A proline sits in one of the strands of this target, a DUF306 domain-containing protein from Arenimonas sp. SCN 70-307, followed by isoleucine, alanine and glycine. A 79-residue minibinder is modelled against this stretch. Every structure and binding outcome here is computed, and none has been measured.

Target sequence: MEPEAAESADGNAGAGAADAPAWQGVTWQIIEAGGAAVPEGSPASIEFNIEGQVTGNSGCNRFTGGYVAEGDGLTFQPIAGTRMMCPPEAMAVETAVFAVLQGQARVSVDADGRLVVEGAGGTLVAVPAN

Starting binder: DFIREFKDELFYIYRKYGDDPRELLRKIRRAMREVEREENVSALLKREGGYYYVYIKDDDGNYYVVFWFELYDYYYNNQ

Structure prediction before any mutation:
Amino acid sequence: MEPEAAESADGNAGAGAADAPAWQGVTWQIIEAGGAAVPEGSPASIEFNIEGQVTGNSGCNRFTGGYVAEGDGLTFQPIAGTRMMCPPEAMAVETAVFAVLQGQARVSVDADGRLVVEGAGGTLVAVPAN
Amino acid sequence: DFIREFKDELFYIYRKYGDDPRELLRKIRRAMREVEREENVSALLKREGGYYYVYIKDDDGNYYVVFWFELYDYYYNNQ
């Protein structure tokens, strides 16, 4: 069963053309990190771009780094950031955010449209930023 | 002020060269030398605990960190 349409009969012809994950290219406002709510008005945010860069704000400092995605798995790569001091609550958010962005994690968008990143250092939850 | 512009330049360098440790360090050091010359300040790059820190010396003679980063070193350790 190998017509010239062998390429067209692979059962995933449409999937290959539309394999961009729902979480990629979206700016996410972080609302929970490490099991704790992120205060309203926090600048905490995260974005995963198509070029393999993860960028955002930890709740205090800007950051950028690399990531590799395979399915719903993420491997975080080295990061860089600014280093200013913020009030203790914002510093606690920063600690929780960076803990998630270490090593391996799983990423998904749940039924409510929320980003969920589950890493060894904790979980972050985010909503699309306006 | 020159600190904000310097930080923006360091972010740009990291995004562009971050996966090439030798080129990254060369570009960071060049940017530091340029800001030292242009703004008549002292800058310092130090490695501590797996991180690199870029410092600027303030008017009181104290160094403060303006930027930090990690290197990709899975083959050559700071190649």
């Amino acid at each position: 069963m190998e017509p010239e349409a062998a390429e067209s009969a692979d059962g995933n012809a449409g999937a290959g053309a539309a394999d961009a994950p729902a979480w990629q290219g979206v700016t996410w406002q972080i609302i929970e990190a490490g099991g704790a709510a992120v205060p309203e008005g926090s600048p905490a945010s995260i974005e995963f771009n198509i070029e393999g860069q993860v960028t955002g704000n930890s709740g205090c400092n800007r950051f950028t780094g690399g990531y590799v995605a395979e399915g719903d798995g993420l491997t975080f790569q080295p990061i860089a950031g600014t280093r200013m001091m913020c009030p203790p609550e914002a510093m606690a958010v920063e600690t929780a955010v960076f803990a998630v962005l270490q090593g391996q994690a799983r990423v998904s968008v749940d039924a409510d449209g929320r980003l969920v990143v589950e890493g060894a250092g904790g979980t972050l939850v985010a909503v699309p930023a306006n | 002020d020159f600190i904000r512009e310097f930080k923006d330049e360091l972010f740009y360098i990291y995004r562009k060269y971050g996966d090439d440790p030798r080129e990254l360090l060369r570009k960071i050091r060049r940017a530091m030398r340029e800001v030292e010359r242009e703004e008549n300040v002292s800058a310092l790059l130090k490695r501590e605990g797996g991180y690199y820190y870029v410092y600027i010396k303030d008017d009181d003679g104290n160094y403060y960190v303006v930027f930090w980063f990690e290197l990709y070193d899975y083959y050559y350790n700071n190649q």

The binder's third strand runs alongside target residues Pro78 to Arg83, making backbone hydrogen bonds from Trp68 to the target's Gly81 and from Glu70 to its Ile79. The binder's first helix lies across the target's Arg62, Phe63 and Thr64. This design begins as the current lead.

## Trial 1: Arg15 and Leu71

Q: What happens on changing the binder's arginine 15 to tyrosine and leucine 71 to isoleucine?

A: Predicted binding is about the same, so the current lead stays. In the first helix, Tyr15 gives up arginine's packing on the target's Thr64, but hydrogen-bonds to Asn49 and Gln53 and rests on Thr55. These changes may cancel out. Loop position 71 only grazes the target's Pro78 with either side chain.

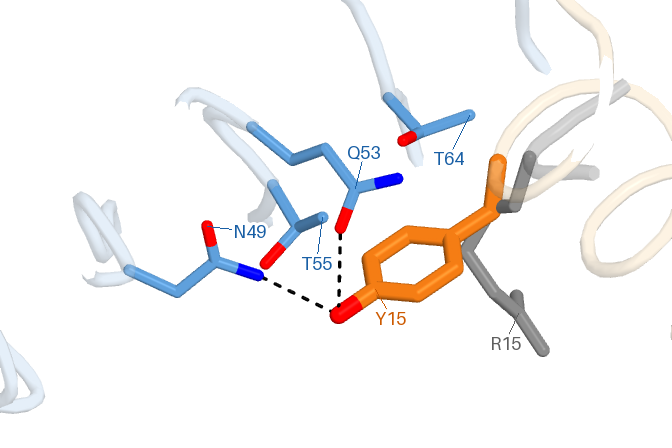
Arginine 15 to tyrosine near target Asn49, Gln53, Thr55 and Thr64, with the old side chain gray, the new one orange and target residues blue. Dashes in these pictures mark polar contacts in a single prediction; only those that persist from model to model count as bonds in the text.

## Trial 2: Tyr14

Q: How does tyrosine 14 to phenylalanine, in the first helix, fare?

A: Computed binding goes up, and this becomes the current lead. Tyr14 packed on the target's Thr64, Ile79 and Ala80 and hydrogen-bonded to the Pro78 backbone. Without the hydroxyl, Phe14 keeps that packing and rests against Pro78 itself. A wholly nonpolar ring seems to suit this patch, even though the binder's Arg15 loses its backbone bond to target Gln53 and its Tyr72 leaves target Gln77.

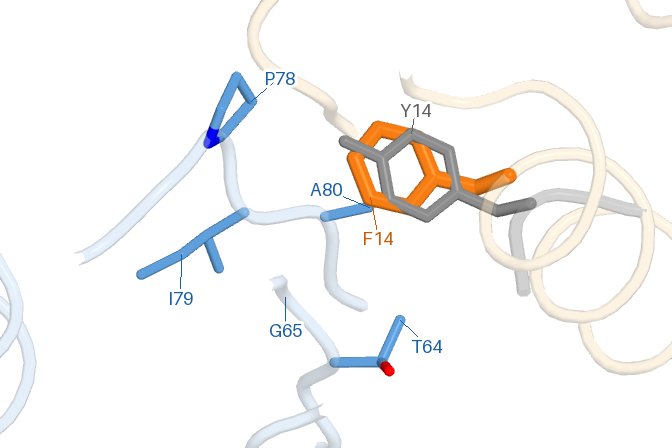
Tyrosine 14 to phenylalanine beside target Thr64, Pro78, Ile79 and Ala80.

## Trial 3: Phe14 and Val66

Q: What about phenylalanine 14 to aspartate with valine 66 to glutamine?

A: Predicted binding is far weaker, and no reliable complex emerges. Aspartate puts a charge where the ring covered the target's Pro78, Ile79 and Ala80, a likely penalty. Val66, in the binder's third strand, only brushed the target, but its replacement may contribute too.

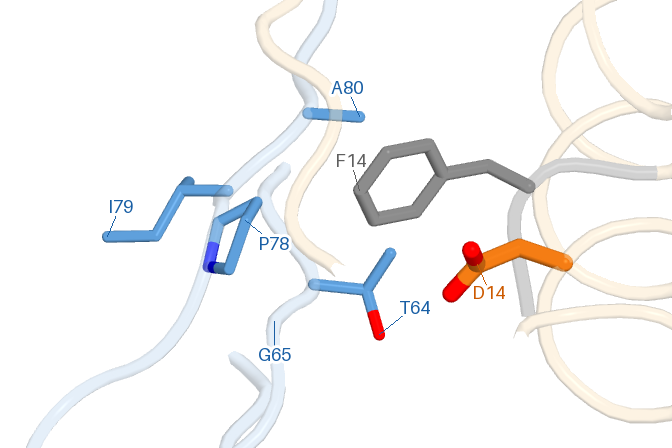
Phenylalanine 14 to aspartate, overlaid on the earlier pose, near target Thr64, Pro78, Ile79 and Ala80.

## Trial 4: Lys7 and Phe14

Q: Where do lysine 7 to serine and phenylalanine 14 to tyrosine take the design?

A: To a large predicted loss, with the binder's placement uncertain. Serine shortens a first-helix side chain that lay on the target's Thr82, while tyrosine restores the hydroxyl. The starting design docked with Tyr14, so that residue alone is unlikely to explain the whole drop.

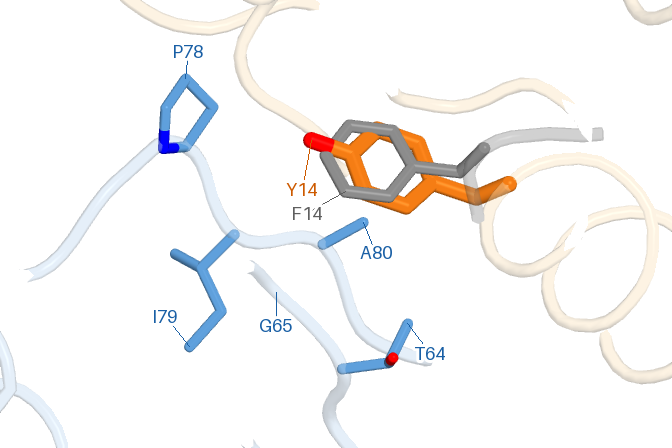
Phenylalanine 14 to tyrosine beside target Thr64, Pro78, Ile79 and Ala80.

## Trial 5: Phe69

Q: What does phenylalanine 69 to glutamate do in the third strand?

A: This single mutation is predicted to diminish binding sharply, leaving no trustworthy pose. Phe69 packed on the target's Ala80, whose methyl group offers a carboxylate no partner. The ring may also help hold the binder's own fold together.

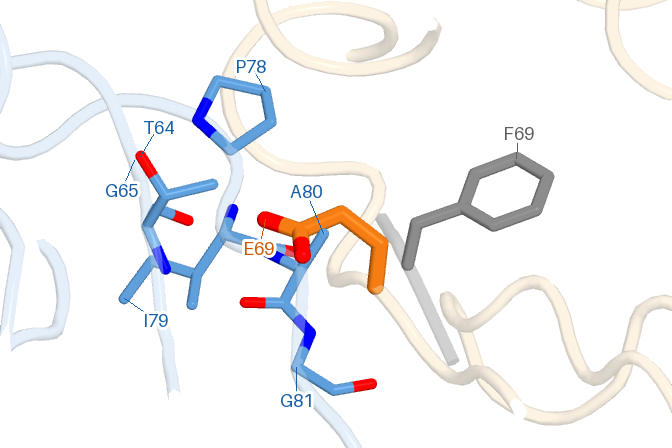
Phenylalanine 69 to glutamate, overlaid on the earlier pose, near target Ile79, Ala80 and Gly81.

## Trial 6: Phe14 and Glu70

Q: What follows from phenylalanine 14 to threonine plus glutamate 70 to serine?

A: Computed binding falls steeply, and the binder finds no clear position. Threonine is too short to replace the ring's coverage, while serine removes most of a side chain that lay on the target's Pro78 and bonded to its Ile79 backbone. Either could be responsible.

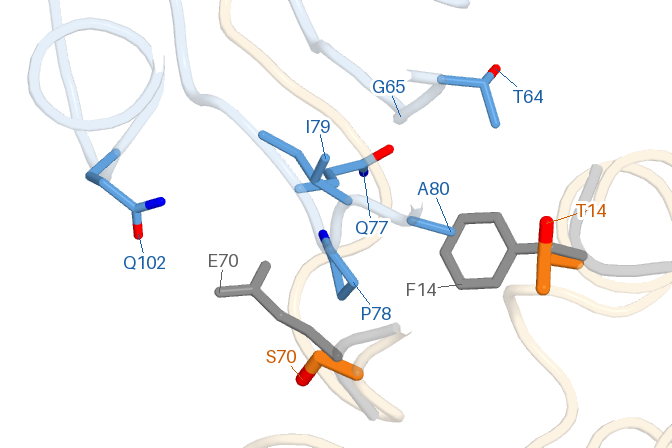
Phenylalanine 14 to threonine and glutamate 70 to serine, overlaid on the earlier pose, near target Thr64, Pro78, Ile79 and Gln102.

## Trial 7: Phe14 and Glu70 again

Q: And phenylalanine 14 to leucine with glutamate 70 to valine?

A: Predicted binding is much weaker, without a dependable pose. Leucine is nonpolar but lacks the flat ring, and valine's side chain cannot hydrogen-bond to the target's Ile79. Hydrophobicity alone is apparently not enough for this pair of positions.

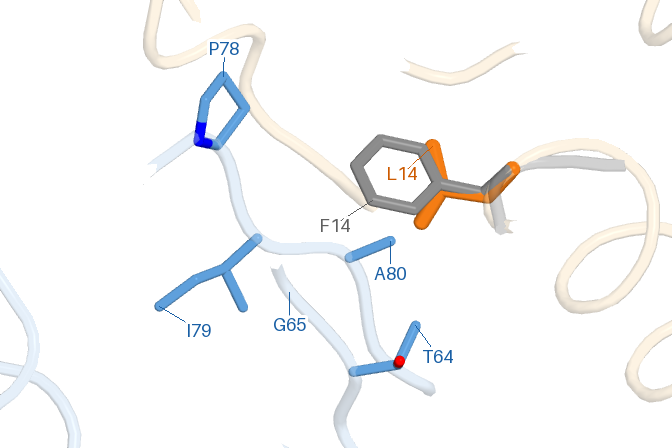
Phenylalanine 14 to leucine, overlaid on the earlier pose, near target Thr64, Pro78, Ile79 and Ala80.

## Trial 8: Asp8 and Phe14

Q: How do aspartate 8 to threonine and phenylalanine 14 to asparagine play out?

A: The result is a heavy predicted loss and an unresolved complex. Threonine cannot make the salt bridge from the first helix to the target's Arg62, and asparagine brings a polar amide to a largely nonpolar patch. Their effects cannot be separated here.

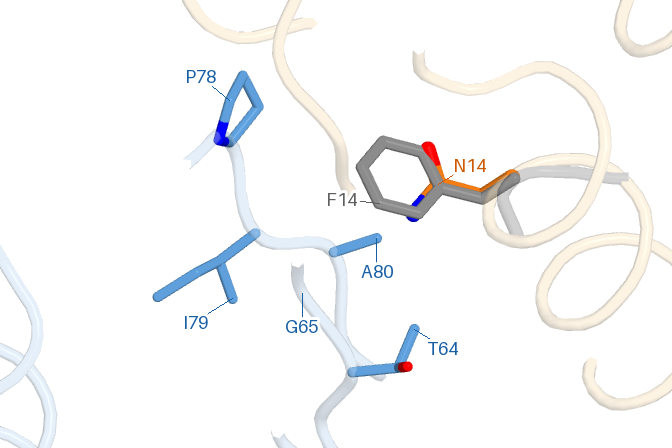
Phenylalanine 14 to asparagine, overlaid on the earlier pose, near target Thr64, Pro78, Ile79 and Ala80.

## Trial 9: Tyr72

Q: What is the effect of tyrosine 72 to valine, in the loop after the third strand?

A: Computed binding goes down. Both side chains pack on the target's Pro78, so the contacts do not directly explain it. Aromatic rings stack well against proline, and valine may offer a poorer surface.

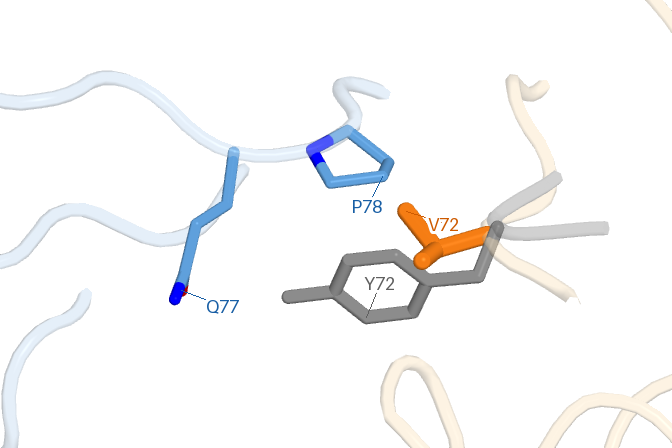
Tyrosine 72 to valine beside target Gln77 and Pro78.

## Trial 10: Phe14 and Phe67

Q: What comes of phenylalanine 14 to tyrosine with phenylalanine 67 to histidine?

A: Predicted binding drops a long way, and the docking is uncertain. Phe67, in the third strand, covered the target's Ala80 and Gly81. A smaller, more polar ring may fit there poorly, compounding the return to the less favored Tyr14.

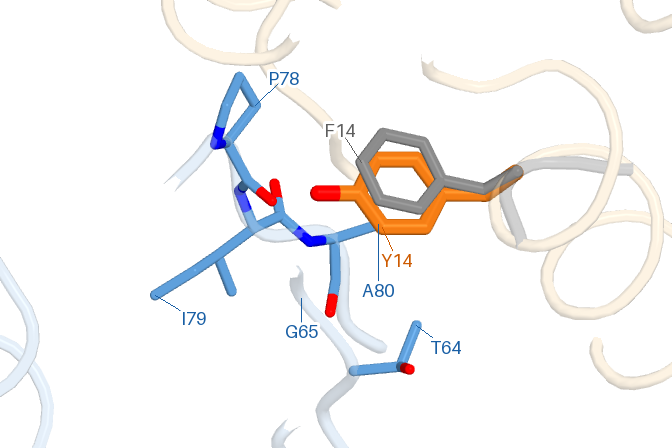
Phenylalanine 14 to tyrosine, overlaid on the earlier pose, near target Thr64, Pro78, Ile79 and Ala80.

## Trial 11: Arg15

Q: How does the design respond to arginine 15 to alanine?

A: Predicted binding is weaker. Arg15 hydrogen-bonded to the target's Gln53 and Thr64 and packed on the latter. Ala15 offers only a backbone bond to Gln53, and renewed packing of binder Tyr72 on target Gln77 does not compensate. Since tyrosine was tolerated here, reach and hydrogen bonding probably matter more than charge.

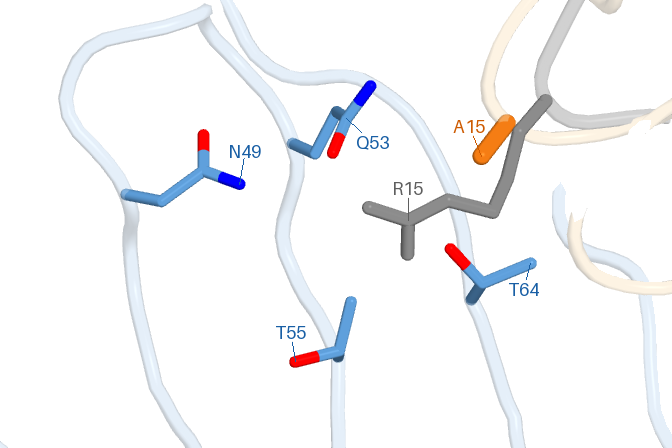
Arginine 15 to alanine near target Asn49, Gln53, Thr55 and Thr64.

## Trial 12: Phe11 and Glu70

Q: What happens with phenylalanine 11 to leucine and glutamate 70 to glutamine?

A: They bring a large predicted gain and become part of the current lead. In the first helix, Leu11 still packs on the target's Arg62, Phe63, Thr64 and Thr82, but no longer on Gly81. Gln70 keeps glutamate's contacts with target Pro78 and Ile79.

Elsewhere, binder Val66 gains a backbone bond with target Arg83, Phe67 reaches target Thr82, and Arg15 regains its backbone bond to target Gln53. Perhaps the smaller leucine lets the strands pair further, or the neutral amide suits the target's backbone. Neither mutation is tested alone.

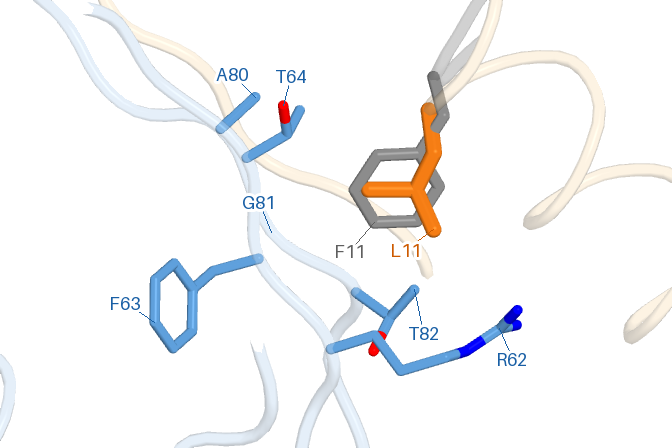
Phenylalanine 11 to leucine among target Arg62, Phe63, Thr64, Gly81 and Thr82.

## Trial 13: Phe67 and Tyr76

Q: What about phenylalanine 67 to tyrosine with tyrosine 76 to tryptophan?

A: Computed binding goes down sharply. Tyr67 stays on the target's Ala80 and Gly81 but loses Thr82. Position 76, in the binder's third helix, has no lasting target contact either way. Added polarity at 67 may be unwelcome, as suspected for histidine, though the contacts hardly explain so large a drop.

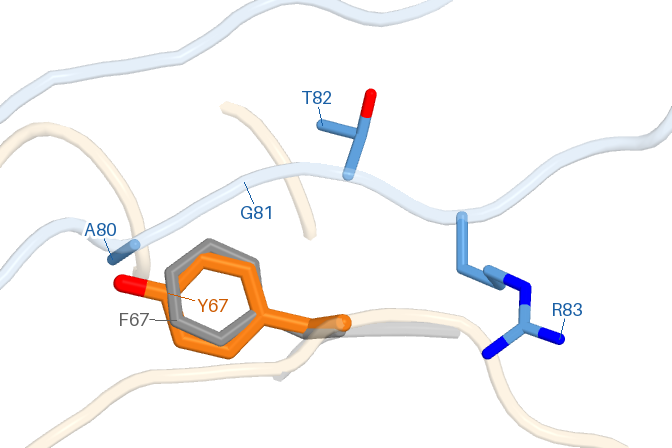
Phenylalanine 67 to tyrosine, with the old binder overlaid on the new pose, near target Ala80, Gly81 and Thr82.

## Trial 14: Lys7 and Phe69

Q: How do lysine 7 to serine and phenylalanine 69 to leucine fare?

A: Together they are predicted to diminish binding. Ser7 still touches the target's Thr82 and Leu69 its Ala80, so the partners are unchanged. The smaller side chains may simply bury less surface.

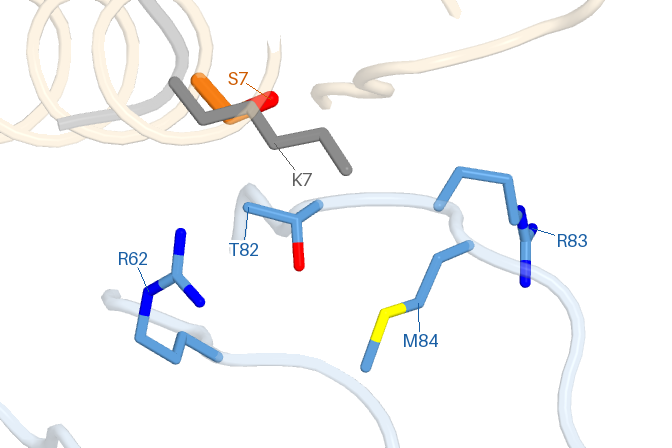
Lysine 7 to serine near target Arg62, Thr82, Arg83 and Met84.

## Trial 15: Phe14 and Tyr76

Q: What results from phenylalanine 14 to valine and tyrosine 76 to alanine?

A: Predicted binding is far weaker. Val14 keeps the target's Thr64 and Ala80 but falls short of Pro78 and Ile79, a plausible cause. Position 76 remains off the interface, although losing its ring could disturb the binder itself.

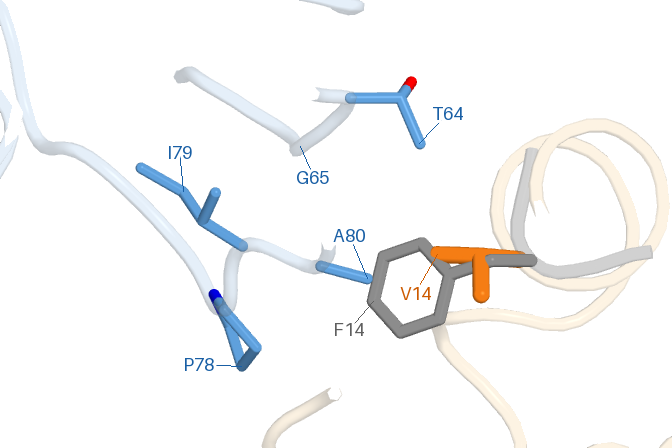
Phenylalanine 14 to valine beside target Thr64, Pro78, Ile79 and Ala80.

## Trial 16: Gly18 and Asn77

Q: What do the binder's glycine 18 to arginine and asparagine 77 to glutamate do?

A: They are predicted to boost binding, and both join the current lead. Gly18, in the loop after the first helix, made no steady contact. Arg18 extends to hydrogen-bond with the target's Gly52 backbone and Gln77, and packs on its Gly65. Binder position 77, in the third helix, stays clear of the target, making arginine the likelier contributor, though it is not isolated.

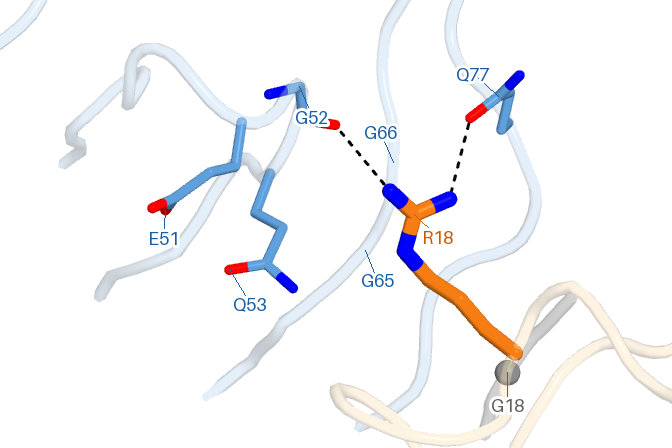
Glycine 18 to arginine near target Gly52, Gly65 and Gln77.

## What this target wants

The best design overall carries Leu11, Phe14, Arg18, Gln70 and Glu77. Its predicted binding is far stronger than the starting design's, with a confidently modelled interface in which Gln70 also hydrogen-bonds to the target's Gln102.

Final binder: DFIREFKDELLYIFRKYRDDPRELLRKIRRAMREVEREENVSALLKREGGYYYVYIKDDDGNYYVVFWFQLYDYYYENQ

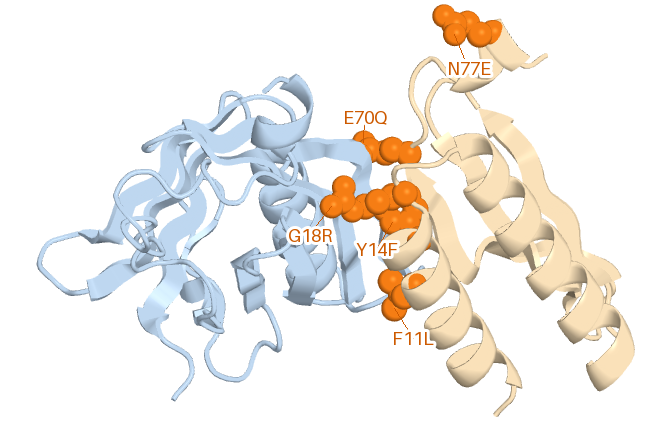
The final complex, with the target pale blue, the binder pale orange and side chains that differ from the start as orange spheres.

The predictions favor a binder strand paired with the target's Ile79, Gly81 and Arg83 through the backbones of Gln70, Trp68 and Val66. Along it, they favor phenylalanines at 67 and 69 over the target's Ala80, followed by Tyr72 against its Pro78. Trp68, which reaches the target's Phe98, is never varied.

From the binder's helix, they favor Phe14 across the target's Thr64 and Pro78 to Ala80, and Leu11 in combination with Gln70. Around the edge, the best design keeps Lys7 on target Thr82, Asp8 paired with target Arg62, and long hydrogen-bonding side chains at 15 and 18.

The predictions disfavor a negative charge at 69 and smaller residues at 15 or 72. They also argue against shrinking Phe14 or making Phe14 or Phe67 more polar, although most of that evidence comes from paired mutations.